Design review of a minibinder against a Bacillales HTH araC/xylS-type domain-containing protein

Target sequence: MGTTGVDIHLSSFSRHIQPFWHLFREGLDTYIIRLQAEGECEALIDGEMVPVMPGDLLLFRPGELYDLRIGEKESPLGFSADYYVMCTGDWVDEWWNKQVRAKKSRIAEDSKLHSIWQQLILEKRRIDGGSPEILEALFKALCLLLDRAIFEAPAASSSSLLQGLKIKNYVEEHATSPIRLEDVARHAGISVTRTVHLFKEQFGYSVMQYALQVRLAMALRLMDNSNYTLERIAEETGFGSYTYFHRVFRERYGVAPGVYRRRS

Starting binder: MRERIRDIMERLWRAAGNRGSPQFSEAMRELLRLAQSITDDDDRRFLEGNFQNFLQSFGIDPRSHPDVARLAEYLEERR

Predicted complex (target, then binder):
Amino acid sequence: MGTTGVDIHLSSFSRHIQPFWHLFREGLDTYIIRLQAEGECEALIDGEMVPVMPGDLLLFRPGELYDLRIGEKESPLGFSADYYVMCTGDWVDEWWNKQVRAKKSRIAEDSKLHSIWQQLILEKRRIDGGSPEILEALFKALCLLLDRAIFEAPAASSSSLLQGLKIKNYVEEHATSPIRLEDVARHAGISVTRTVHLFKEQFGYSVMQYALQVRLAMALRLMDNSNYTLERIAEETGFGSYTYFHRVFRERYGVAPGVYRRRS
Amino acid sequence: MRERIRDIMERLWRAAGNRGSPQFSEAMRELLRLAQSITDDDDRRFLEGNFQNFLQSFGIDPRSHPDVARLAEYLEERR
């Protein structure tokens, strides 16, 4: 009876800016668990080379043919980044056999997954090779989180709605300041690209368009409830200049802010 | 050429657990000989990308093994 049920052979976060081809033609010696993080690649799935995009999780067992390619003609971007682990052991055999999992699954961004994977990588990279007990604990946690991402993912509308609401709330809270998409994405726990697509899909307008709507609503409240000049209101609500405020206001409401204020 | 590079890299991946083995040293020397025969810039970049990924994946300091160091030095001089 061994001291651990998993042997971590290798784990890394790989970034590729040059062509790369990883092939085990006569079969893998280990399991490979690989998450595409940035860019794209191609991998052999059930006899066919298919594209692998950010959020795609690849699962391979010992004995399987493994053929992964980056920077080929079919994937012209020329860069790719991924998390992976290569492992063996009785525990991972048991985990693998307990449920049927697709060779390629799309999973949502999850900061806990990334954090656990990074800790596994750091532990494995220790000069002493890491603690087998710590490696086993981190790997088991990773696998359980992966199962959550694969099997407990809510219907796209439910999970995506919660993420979209997070974006919306962040924008509302920070509207009077410059808004950077990187900060919005970090708050929502997803990529900038995903933030842009998710928000537009759910709400029909961009994150920045929504920010302008929030600022205009705040400006209307100040116009009704304060003695501030229109120049002051533009500054306080994050437009940065009266000229820009005037243009956006007129485009939205059809009249100049001064005219609007006199009517109310 | 890419097939030849890939075949050598597969041998290195399988032997990486015992870098003191003759199998590892022989594969590294073969990779160097292949690198020295490359005239196409795309093939050179392919070899370099695979070699650098291998070092990164296993956390290998090129100076820790003479055959690894030899290839790393060769590639650096040709950049």

All structures and binding effects here are computed and would need experimental confirmation.

Trial 1 changed F to Y at position 46, in the binder's third helix. Set against the starting design, the first reference, it was predicted to bind worse. F46 had rested against the target's P19, F20 and W21. The variant could not be placed reliably, so a poor fit for the added hydroxyl is only a guess.

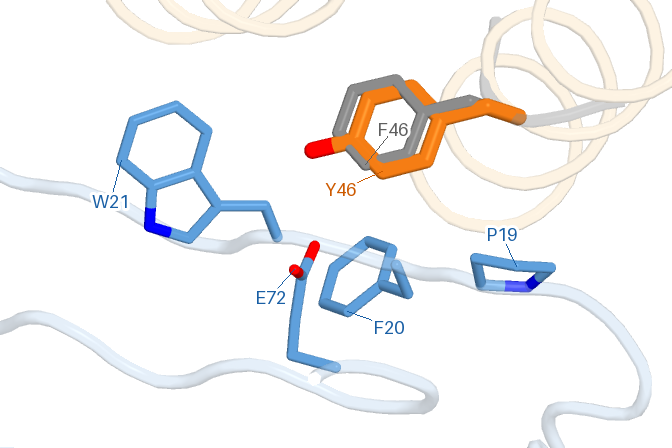
F to Y at position 46 by target P19, F20, W21 and E72, with the old side chain gray, the new orange and target residues blue. Throughout, dashed lines are the polar contacts of just the one model drawn; the text counts only contacts that most of the models share.

Trial 2 introduced R to A at position 6, in the first helix, and predicted binding improved greatly. Arginine had touched the target's W21 and L23, while alanine touched W21. Removing a long, charged side chain may have let the helix settle against this hydrophobic surface. The variant became the reference.

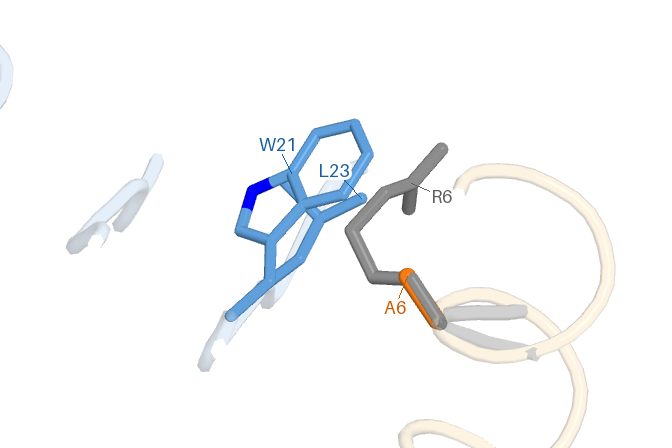
R to A at position 6 by target W21 and L23, with the old binder overlaid on the new pose.

In trial 3, with E to D at position 10 and F to R at position 46, predicted affinity fell sharply. The shorter aspartate kept contact with target F24 but lost L23 and the hydrogen bond to R25's backbone. Arginine formed a salt bridge with target E72 but gave up F20. Either loss could have mattered, and neither mutation was kept.

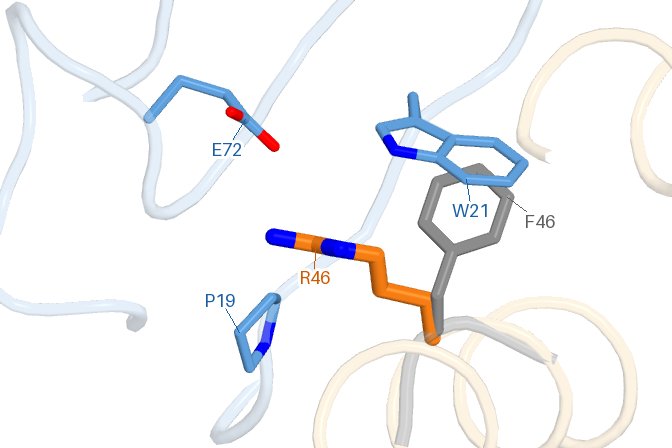
F to R at position 46 by target P19, W21 and E72, with the old binder overlaid on the new pose.

Trial 4, D to L at position 7 and G to R at position 17, showed stronger predicted binding than the reference. Leucine replaced a salt bridge to target R25 with nonpolar contact to that residue. In the binder's loop, where glycine had made no lasting contact, arginine formed a salt bridge with the target's D7 and a hydrogen bond with its H9. Both mutations were carried forward, their separate contributions unknown.

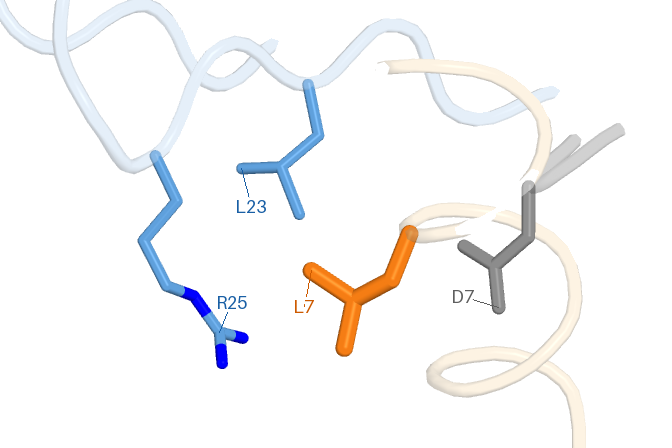
D to L at position 7 by target L23 and R25.

In trial 5, with G to Y at position 49 and N to H at position 53, the binder was predicted to bind better. Glycine had only grazed target Q18, whereas tyrosine lay against H16, Q18 and F20 and hydrogen-bonded to H16. Histidine retained asparagine's contact with target H16 and F20 but lost its hydrogen bond to S14. The added ring surface plausibly outweighed this and hydrogen bonds lost from binder Q56 and S57. Both mutations joined the reference.

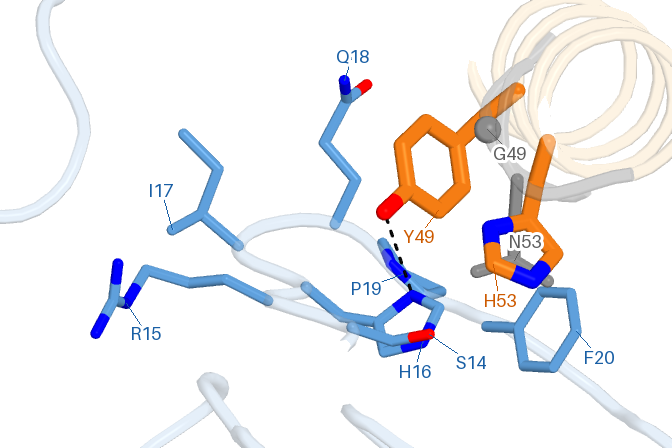
G to Y at position 49 and N to H at position 53 by target residues S14 through F20.

The binder in trial 6, bearing R to G at position 17 and Y to H at position 49, was modelled as binding less tightly than the reference. Glycine gave up the links to target D7 and H9. Histidine still hydrogen-bonded to target H16 but no longer lay against it. Both changes thinned the interface, and both were dropped.

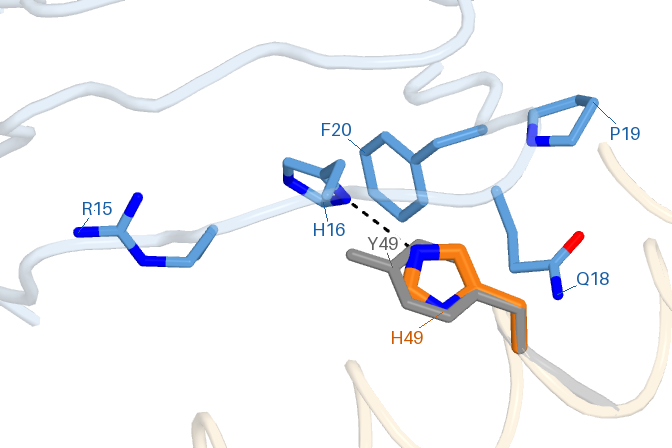
Y to H at position 49 by target R15, H16, Q18, P19 and F20, with the old binder overlaid on the new pose.

Trial 7 set R to M at position 14 against the reference, and its predicted binding was inferior. Arginine had made a salt bridge with target D29 and a hydrogen bond to the backbone of G27. Methionine touched F24 and D29 but could make neither polar link, suggesting that nonpolar contact was an inadequate substitute. R14 stayed.

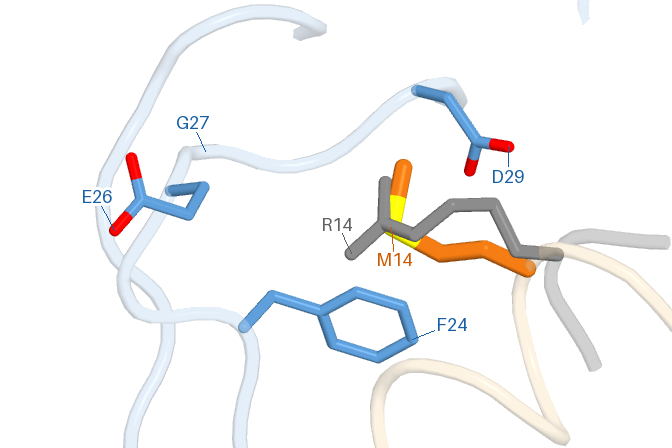
R to M at position 14 by target F24, E26, G27 and D29.

When trial 8 introduced A to V at position 6 and E to K at position 10, predicted binding weakened greatly. In the reference, A6 sat against target W21 and L23, while E10 lay along L23, F24 and R25 and hydrogen-bonded to the backbone of R25 and E26. No dependable binding arrangement emerged for the discarded variant. Crowding by the branched valine and loss of the carboxylate were both possible causes.

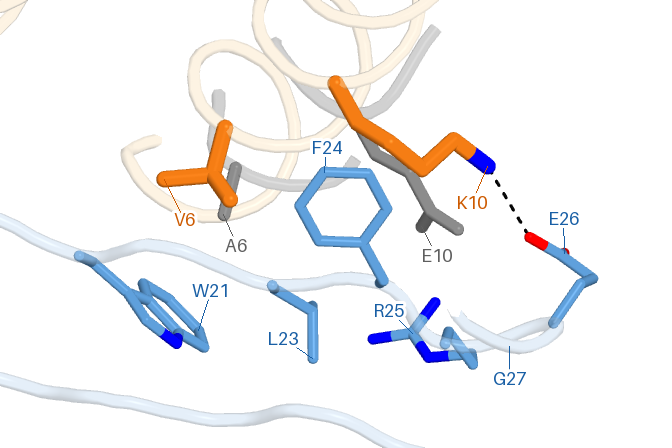
A to V at position 6 and E to K at position 10 by target W21 and L23 through G27.

With W to F at position 13 and D to N at position 40, in trial 9, predicted affinity fell. Tryptophan had spanned the target's L10, H22, F24 and M86, while phenylalanine reached only H22 and F24. The loop residue D40 had brushed target R263, and asparagine made no persistent contact. The cost could not be assigned to either mutation, and neither was retained.

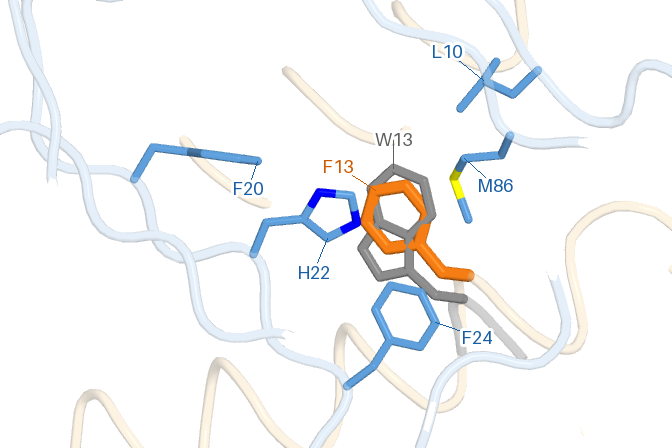
W to F at position 13 by target L10, F20, H22, F24 and M86.

Trial 10, R to E at position 14 and R to K at position 17, showed much weaker predicted binding. Glutamate touched target F24 but lost G27 and D29, whose negative charge would tend to repel it. Lysine, though still positive, scarcely reached target D7 and H9, perhaps lacking arginine's length and broad hydrogen-bonding tip. Both arginines stayed.

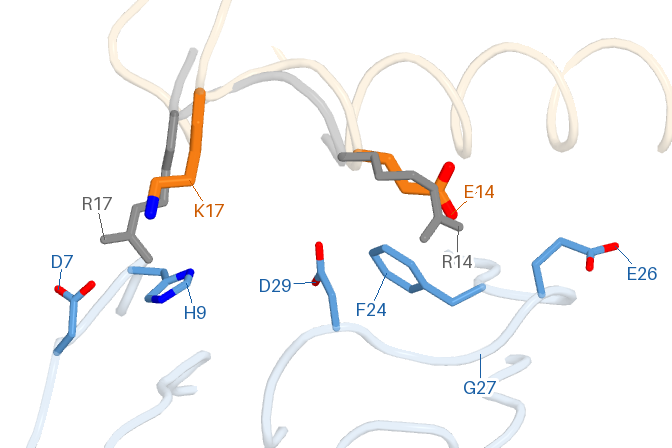
R to E at position 14 and R to K at position 17 by target D7, H9, F24, E26, G27 and D29.

In trial 11, with E to R at position 10 and H to S at position 53, the binder was predicted to bind far worse. Arginine gained a salt bridge with target E26 but lost glutamate's backbone hydrogen bonds, as expected when a donor replaces an acceptor. Serine kept target F20 but lost H16. Binder L7 also came away from target L23 and R25. The pair was rejected.

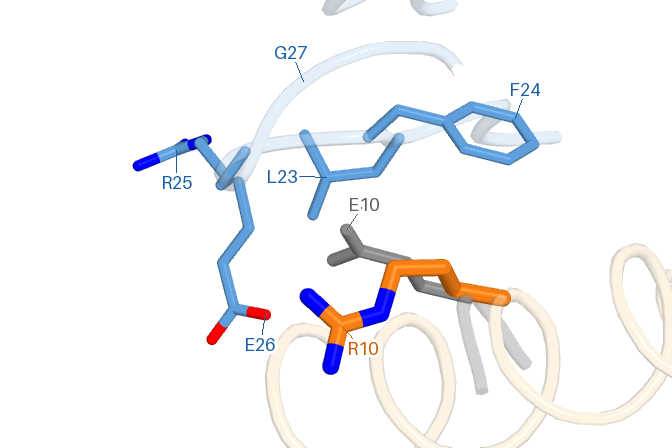
E to R at position 10 by target residues L23 through G27.

The binder in trial 12, bearing R to Q at position 17 and Y to W at position 49, engaged the target less tightly in the prediction. Neutral glutamine still touched target H9 but lost the hydrogen bond to it and the salt bridge to D7. Tryptophan lay against target Q18 and P19, leaving H16 and F20, so the larger ring apparently sat differently. Neither was kept.

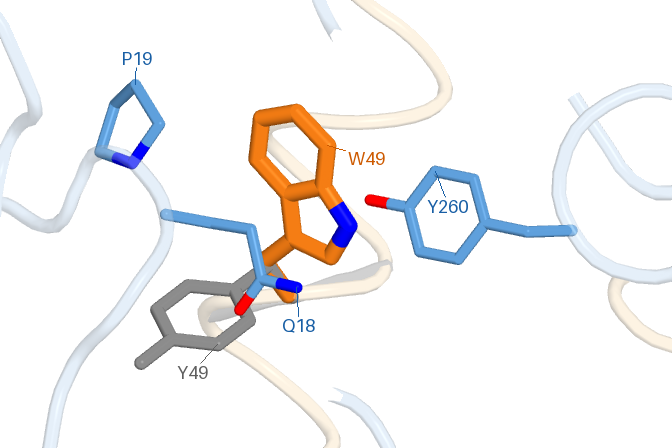
Y to W at position 49 by target Q18, P19 and Y260, with the old binder overlaid on the new pose.

Trial 13 compared R to N at position 14 and N to D at position 50 with the reference, and predicted binding was far inferior. The short asparagine made only glancing contact with target F24 and D29. Aspartate stayed against target F20 but lost N50's hydrogen bonds to the backbone of P19 and W21, probably in part because a carboxylate cannot donate to a carbonyl. Both were discarded.

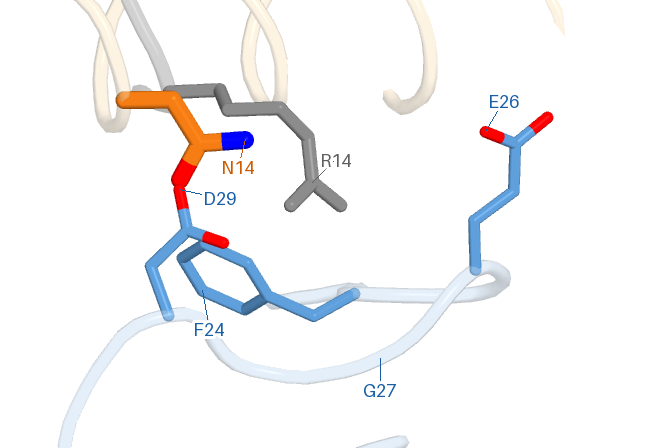
R to N at position 14 by target F24, E26, G27 and D29.

When trial 14 introduced W to Y at position 13, predicted binding stayed about the same. Tyrosine kept target H22 and F24 and lost L10 and M86, just as phenylalanine had. Those lost contacts therefore did not by themselves explain trial 9, where the missing hydroxyl or the mutation at position 40 may have mattered. The reference kept W13.

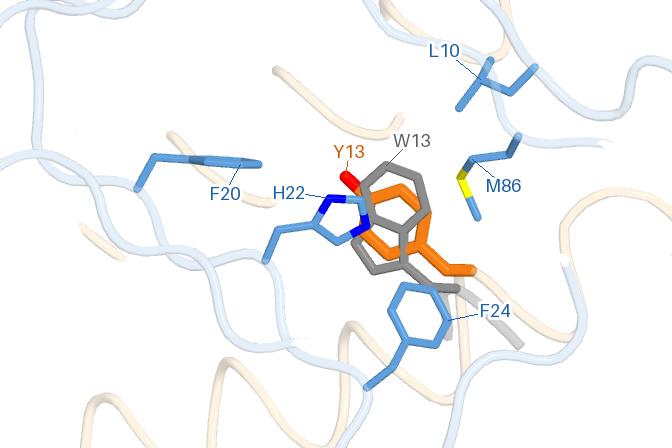
W to Y at position 13 by target L10, F20, H22, F24 and M86.

With D to T at position 42, in trial 15, predicted affinity held steady. Neither side chain at this third-helix position made lasting contact with the target, which probably explained the indifference. The reference was unchanged.

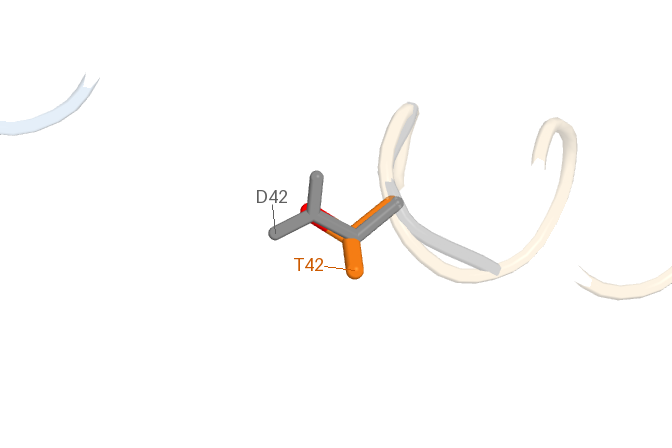
D to T at position 42, with the old binder overlaid on the new pose and no target residue near enough to draw.

The best design was that of trial 5, carrying A6, L7, R17, Y49 and H53. It was predicted to bind far better than the starting design, with a confidently modelled interface.

Final binder: MRERIALIMERLWRAARNRGSPQFSEAMRELLRLAQSITDDDDRRFLEYNFQHFLQSFGIDPRSHPDVARLAEYLEERR

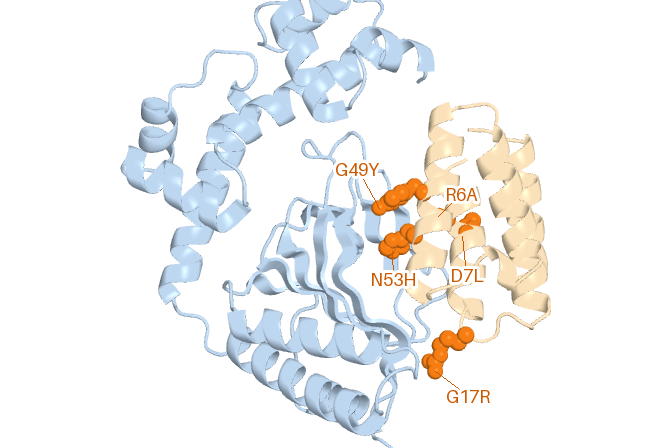
The final complex, with the target pale blue, the binder pale orange and side chains that differ from the start as orange spheres.

The predictions favored a binder that covered the target's stretch from H16 to F24 with nonpolar and aromatic groups, flanked by specific polar links. Single mutations supported a small alanine at binder position 6 against target W21, arginine at 14 for G27 and D29, phenylalanine over tyrosine at 46 against P19 to W21, and either tryptophan or tyrosine at 13 against H22 and F24.

Paired mutations suggested, less certainly, leucine at binder position 7 beside target L23 and R25, arginine at 17 for D7 and H9, and tyrosine at 49 with histidine at 53 over H16 and F20. They also favored keeping glutamate at 10 and asparagine at 50, both hydrogen-bonded to the target's backbone.

The changes to avoid, on these predictions, were a long charged residue at 6, shortening or reversing the charge at 10, replacing the arginines at 14 and 17, and an acid at 50. New salt bridges from positions 10 and 46 did not rescue variants that had lost close contact or backbone hydrogen bonds.